Client: The target is the archaeal DNA/RNA-binding protein Alba.

Target sequence: MSEASEAVVLIGRKPTMNYVLATTMPLSEGKTVVLKARGRAISKAVDVAQVVTRRFVQDAEIQSVSIGTEEGRVGQDGRPRSVSTIEIRIAPKKSSAKKK

Starting minibinder: SFFSSSEDRENKKAIRAFVESLLNNPEAFERMSARHLLQILYAPREFAEGDPELLKLIDEAIALVERRASQ

Here is the predicted structure of the unmutated complex.
């Protein structure tokens, strides 16, 4: 399994188009891209995946979506914080290499 | 649409920054093929509709990539 063929994009507070461009570049080179987001950034990660596959790299596909929870470290007030997470894997379509 | 009107300005700024980066320092993009650069440049042209200055900037970058590819 080649980990070197994957790129990770951490979705944060920058404009959506920044992450779209950062995802499109490695996808255009044939790499798999994993979008990672937490909490309120999750909606933006989904938007990025949709814009990329519908407008930028039409021969890429969303391979998987995984949701989860991260337990935050126990803070200074002694309370643990949990946050929802998402990972979206996008890769070039293998169907473009098929005979069909 | 995937973008709100409040994000429209910020998204255009991101496109502009990318295009200017390519125009001002094309050597940073030499590892990308002309096909990939054109793909990235053509896709946001629709988003630049109604912004003739940004559209012109994108088209300048397209011309640069096409000229370099023909050499």
């Amino acid at each position: 399994m080649s980990e070197a063929s994957e790129a990770v994009v951490l979705i944060g507070r920058k404009p959506t188009m920044n992450y779209v461009l950062a995802t499109t570049m490695p996808l255009s080179e044939g790499k798999t891209v994993v979008l990672k987001a937490r909490g309120r950034a999750i909606s933006k990660a989904v938007d990025v995946a949709q814009v990329v596959t519908r407008r930028f790299v039409q021969d890429a596909e969303i391979q998987s979506v995984s949701i989860g929870t991260e337990e935050g470290r126990v803070g200074q007030d002694g309370r643990p914080r949990s946050v929802s997470t998402i990972e979206i894997r996008i890769a070039p379509k293998k169907s473009s290499a098929k005979k069909k | 649409s995937f973008f709100s009107s409040s994000e429209d300005r910020e998204n255009k700024k991101a496109i502009r920054a990318f295009v200017e980066s390519l125009l001002n320092n094309p050597e940073a993009f030499e590892r990308m093929s002309a096909r990939h650069l054109l793909q990235i440049l053509y896709a946001p042209r629709e988003f630049a509709e109604g912004d003739p200055e940004l559209l012109k900037l994108i088209d300048e970058a397209i011309a640069l990539v096409e000229r370099r590819a023909s050499q």

Consultant: Every structure and binding outcome here comes from prediction, and nothing is measured.

Client: How does the binder swap E10H compare with the starting design?

Consultant: It ranks worse. Glu10, in the binder's first helix, rests against the target's Pro15, and histidine does the same, so the contacts don't explain the drop. The starting design remains the incumbent.

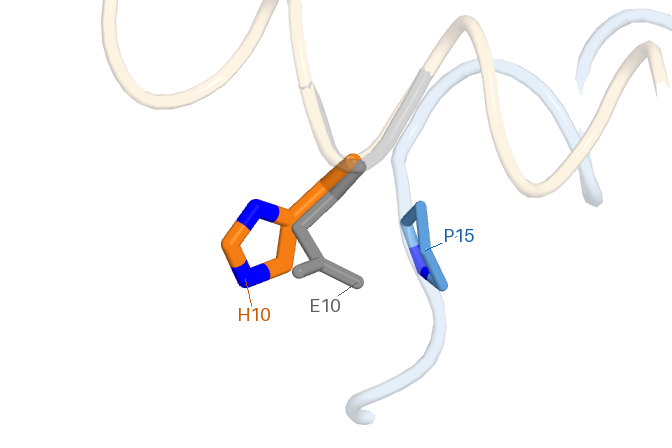
E10H beside target Pro15, with the old side chain in gray, the new one in orange and the target residue in blue. These views use one predicted model apiece and draw its polar contacts as dashes; only those that persist from model to model count as bonds in the text.

Client: What about N11F, one position along?

Consultant: That variant scores far below the incumbent. The binder's Asn11 lies against the target's Met17 and hydrogen-bonds to its backbone. With phenylalanine there, the binder cannot be placed on the target with confidence. The ring cannot make that bond and may be too bulky to sit so near the target's main chain.

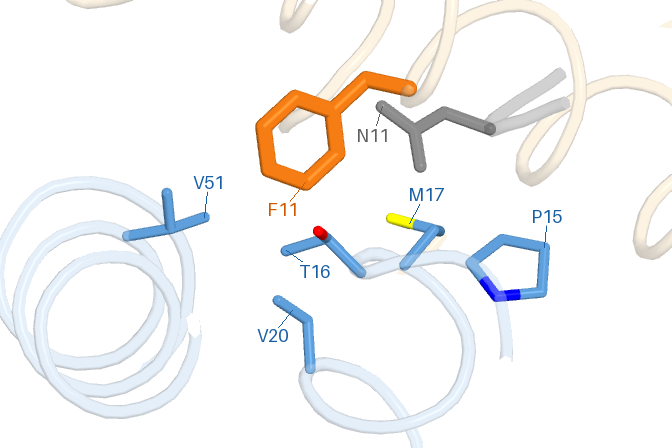
N11F with target Pro15, Thr16, Met17, Val20 and Val51.

Client: And M32I, in the loop between the binder's helices?

Consultant: It is predicted to bind much more tightly and becomes the incumbent. Met32 touches only Met25 on the target, whereas isoleucine also reaches Ser28 and Glu29. Its branched, less flexible side chain may fit this helix surface more snugly. Distant contacts shift too and could contribute: binder Phe3 gains target Val20, binder Glu7 gains target Pro15, and binder Phe2 trades target Arg54 for Asp47.

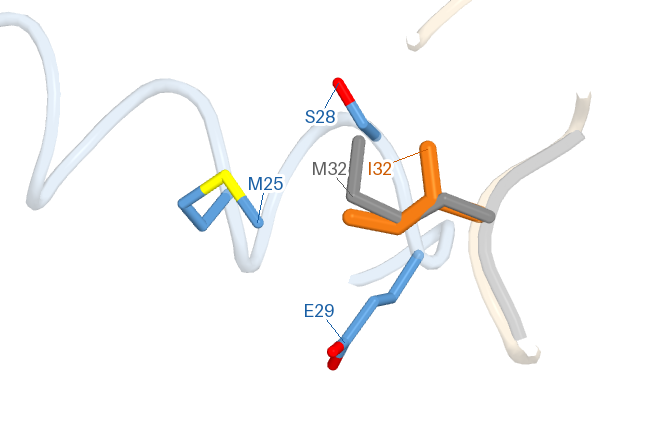
M32I with target Met25, Ser28 and Glu29, the old binder laid onto the new pose.

Client: With Ile32 in place, how does N11F fare?

Consultant: The calculation strongly disfavors it. Asn11 still bonds to the backbone of the target's Met17 in the incumbent, and replacing it again leaves no reliable binding arrangement. The added loop contacts apparently cannot compensate.

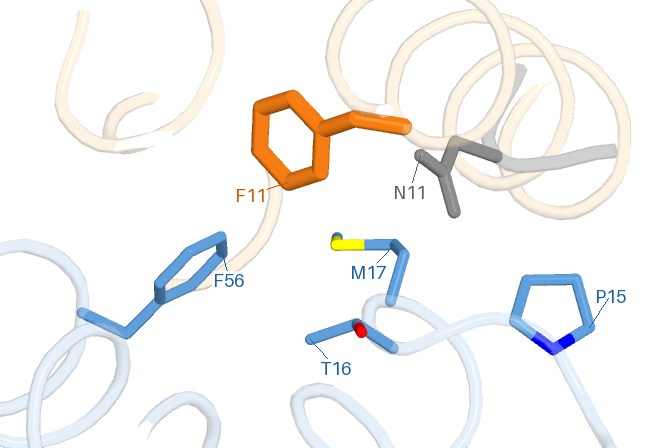
N11F with target Pro15, Thr16, Met17 and Phe56.

Client: What does I32H do?

Consultant: It ranks far worse. Histidine keeps contact with the target's Met25 and Glu29, even hydrogen-bonding to the latter, but loses Ser28. Elsewhere, binder Phe47 gains target Phe56, while binder Phe3 loses target Val20 and binder Glu7 loses target Pro15 and its bond to the Thr16 backbone. A compact nonpolar fit at position 32 seems worth more than an extra hydrogen bond, and Ile32 stays.

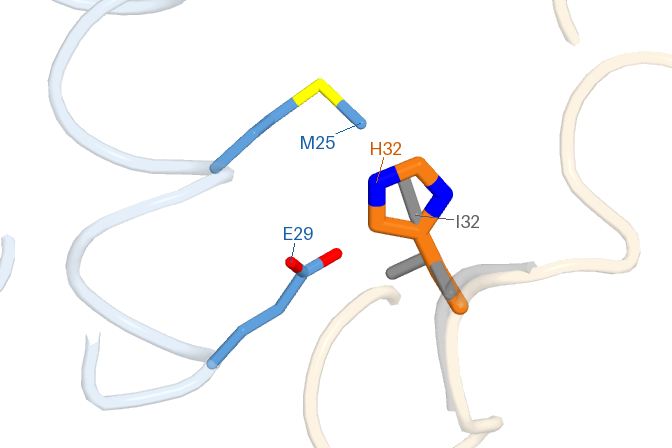
I32H with target Met25 and Glu29, the old binder laid onto the new pose.

Client: How about the neighboring loop position, with R31P?

Consultant: That swap is expected to hurt. The binder's Arg31 lies against the target's Glu29, which proline only grazes. A long, positive side chain probably suits this acidic neighbor better, and proline may also constrain the loop's shape.

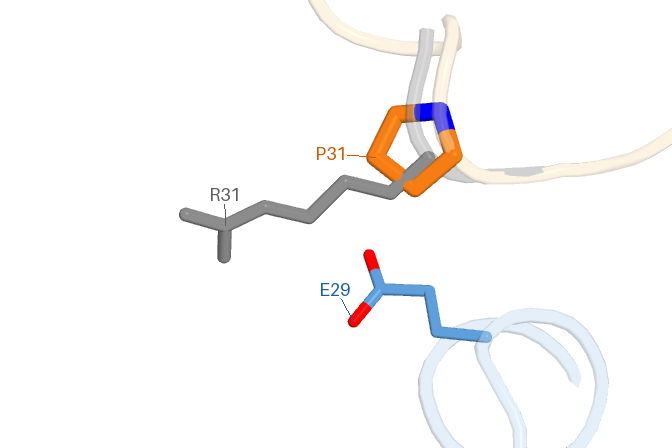
R31P beside target Glu29.

Client: Moving to the binder's second helix, what happens with Q39R?

Consultant: The variant scores below the incumbent. Gln39 only brushes the target's Phe56 and Gln58, while arginine forms a salt bridge with the target's Asp59. That gain doesn't account for the result, though an exposed salt bridge often earns little because water already stabilizes both charges.

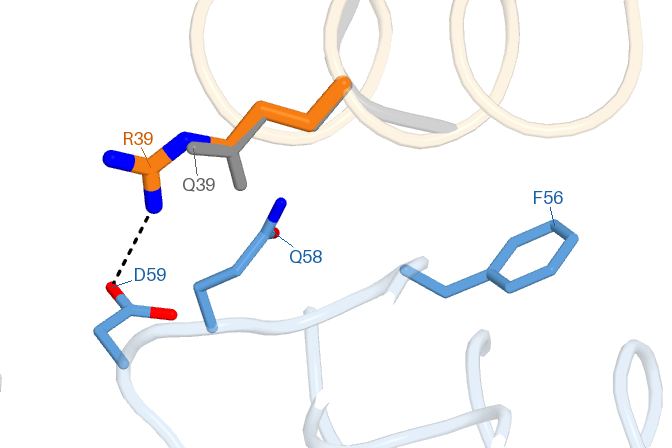
Q39R with target Phe56, Gln58 and Asp59.

Client: And F2L, near the binder's N-terminus?

Consultant: Weaker binding is predicted. Phe2 lies across Asp47, Gln50 and Val51 on a target helix, but leucine finds no lasting contact. The binder's Glu7 also loses the target's Pro15. Since leucine is hydrophobic too, the ring's reach and flat face are probably what matter.

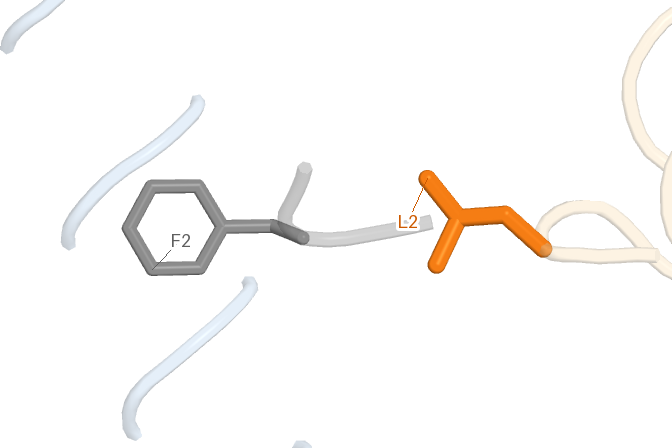
F2L, with the old binder laid onto the new pose and no target residue near enough to draw.

Client: What about F3V, next door?

Consultant: It ranks far below the incumbent. The binder's Phe3 nestles among the target's Thr16, Met17, Val20 and Val51, a largely nonpolar patch. Valine holds none of these steadily, presumably because it is too short to span them.

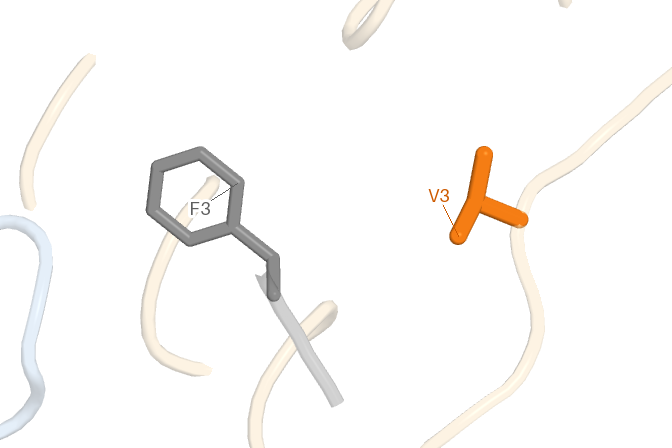
F3V, with the old binder laid onto the new pose and no target residue close enough to show.

Client: And F3D at the same position?

Consultant: This is also heavily disfavored. Aspartate keeps none of Phe3's contacts, and the binder's Phe2 comes away from the target's Asp47 and Gln50. A short, charged side chain is a poor match for a nonpolar patch, and losing one ring appears to unsettle its neighbor.

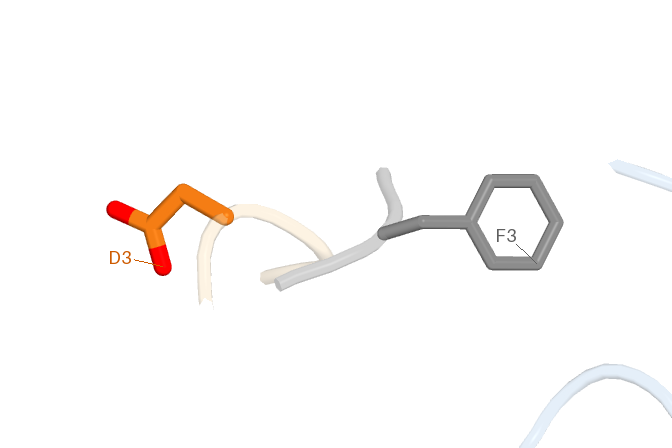
F3D, with the old binder laid onto the new pose and no target residue within drawing range.

Client: Back in the central loop, how does S33Q do?

Consultant: It is expected to hurt a great deal. Neither serine nor glutamine makes a steady contact with the target, so the effect looks indirect. Binder Arg31 loses target Glu29, and binder His36 loses both its packing and its hydrogen bond with target Asp59. Serine may help shape the turn into the second helix, positioning those neighbors.

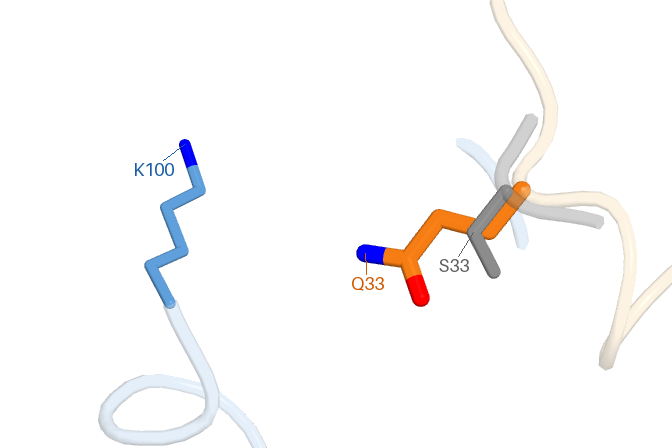
S33Q with target Lys100.

Client: What does Q39W give?

Consultant: It ranks about level with the incumbent, which keeps Gln39. Where glutamine hardly reaches the target, tryptophan lies along its Val57, Gln58 and Asp59 loop. Meanwhile, binder Arg31 loses target Glu29. The changes may cancel, or covering this rather polar loop may simply be worth little.

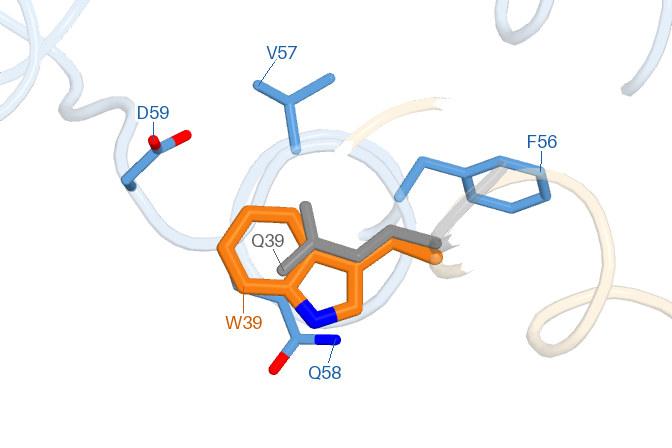
Q39W with target Phe56, Val57, Gln58 and Asp59.

Client: How about A14V, in the binder's first helix?

Consultant: The calculation favors it, so the incumbent now carries A14V+M32I. Alanine touches the target's Met17 and Asn18, and valine keeps both while adding Pro15. Its two extra methyl groups plausibly fill spare room at the start of that target helix without crowding it.

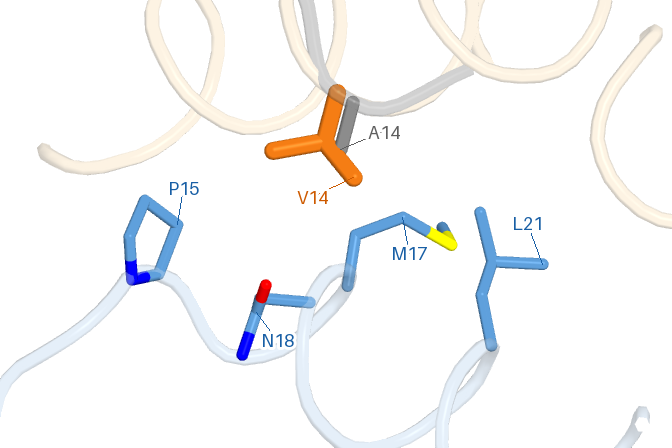
A14V with target Pro15, Met17, Asn18 and Leu21.

Client: With Val14 a helical turn away, what does N11F do?

Consultant: It ranks far worse than the new incumbent. Asn11's packing and backbone hydrogen bond at the target's Met17 give way to a complex too uncertain to interpret. The same result on three backgrounds suggests a local mismatch, although the lost bond and the added bulk can't be separated.

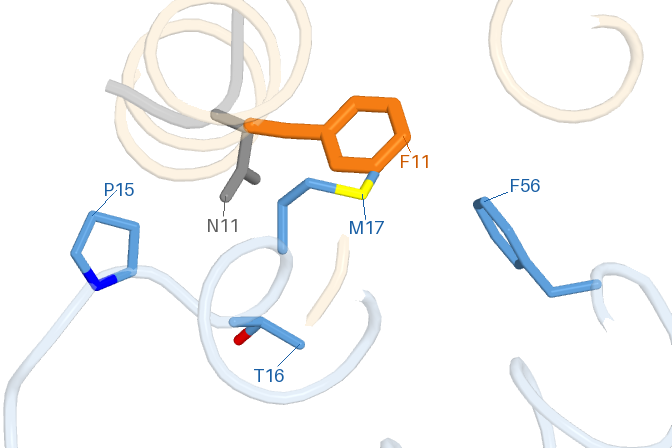
N11F with target Pro15, Thr16, Met17 and Phe56, the variant laid onto the earlier design's pose.

Client: And R31Y?

Consultant: That variant is predicted to bind much more weakly. In this incumbent, Arg31 both touches and forms a salt bridge with the target's Glu29, despite the like charge of target Lys31 nearby. Tyrosine merely skims the target's Met25 and Glu29. Farther off, binder Phe2, Phe3 and Glu7 lose target Asp47, Val20 and Pro15, respectively. As with proline, a loosened hold on Glu29 is a likely contributor.

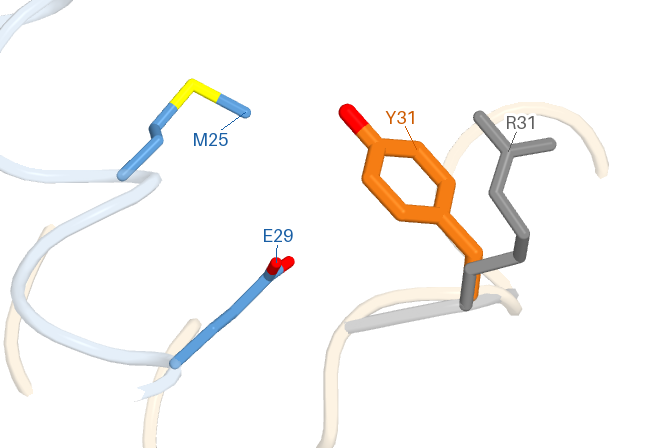
R31Y with target Met25 and Glu29, the old binder laid onto the new pose.

Client: What happens with I15T, in the first helix?

Consultant: It scores below the incumbent. The binder's Ile15 presses against the target's Met17, which the smaller, more polar threonine scarcely reaches. Binder Phe2 also shifts, gaining target Phe56 but losing Asp47 and Gln50. The methionine seems to prefer fuller hydrophobic cover.

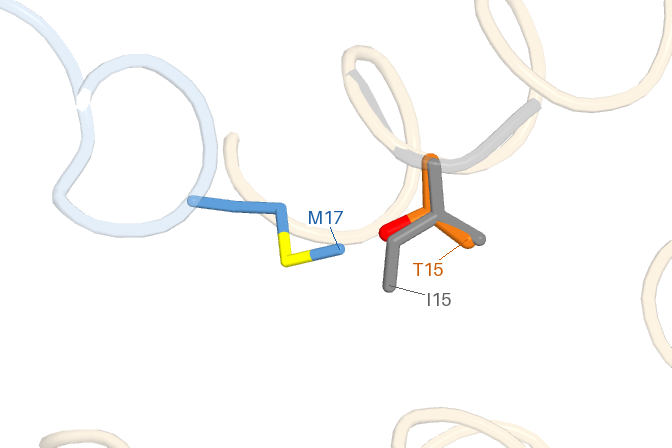
I15T beside target Met17.

Client: And F3G, which removes that side chain entirely?

Consultant: It ranks worse. Glycine gives up Phe3's contacts with the target's Thr16, Met17, Val20 and Val51. Binder Phe2 loses target Gln50, and binder Glu7 loses target Pro15 and its bond to the Thr16 backbone. This again suggests that the ring is an anchor, though the contacts don't explain why the penalty is milder than with valine or aspartate, which were compared with a different incumbent.

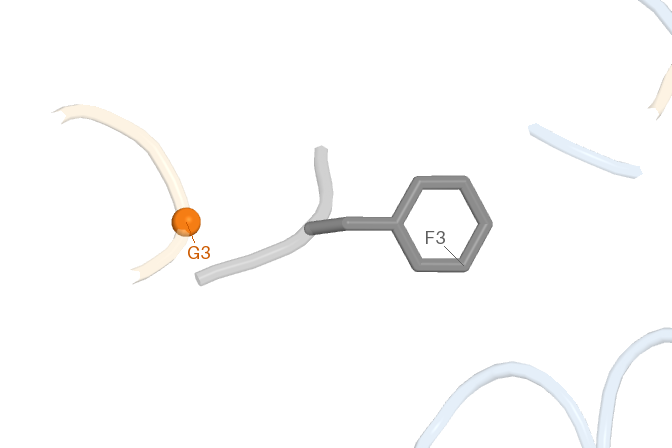
F3G, with the old binder laid onto the new pose and no target residue near enough to appear.

Client: Which design comes out best overall?

Consultant: The one carrying A14V+M32I. It ranks far better than the starting design, and its interface is predicted with confidence.

Final sequence: SFFSSSEDRENKKVIRAFVESLLNNPEAFERISARHLLQILYAPREFAEGDPELLKLIDEAIALVERRASQ

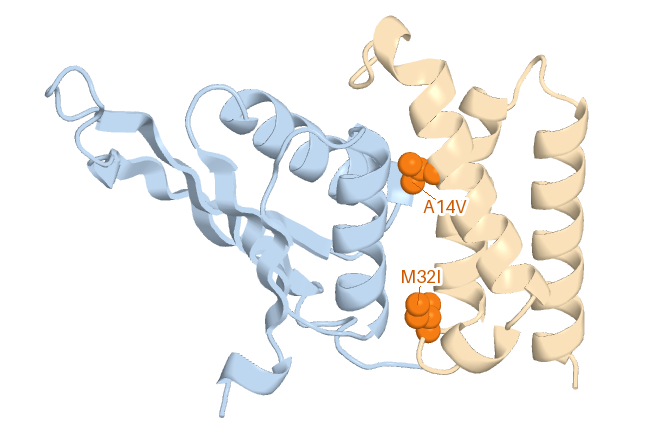
The whole final complex, with the target in pale blue, the binder in pale orange and the A14V+M32I side chains as orange spheres.

Client: So what does this target want from a binder?

Consultant: The predictions favor close hydrophobic cover around the target's Met17 and Val51. On the binder, that means phenylalanines at positions 2 and 3, valine over alanine at 14, and isoleucine over threonine at 15. Among them sits a small polar residue, Asn11, that can bond to the target's Met17 backbone.

Around the target's Met25, Ser28 and Glu29, they favor a branched nonpolar side chain at binder position 32, the largest gain, flanked by a positive Arg31 and a small Ser33. The final model also pairs binder Arg35 and His36 with target Asp59, binder Glu46 with target Arg55, and binder Phe18 with target Leu21 and Met25, though no swap tests these.

The calculations disfavor trimming either N-terminal ring, phenylalanine at 11, histidine at 10 or 32, proline or tyrosine at 31, and glutamine at 33. Nor do they reward added contacts as such: at position 39, neither a new salt bridge nor a large aromatic ring is expected to help.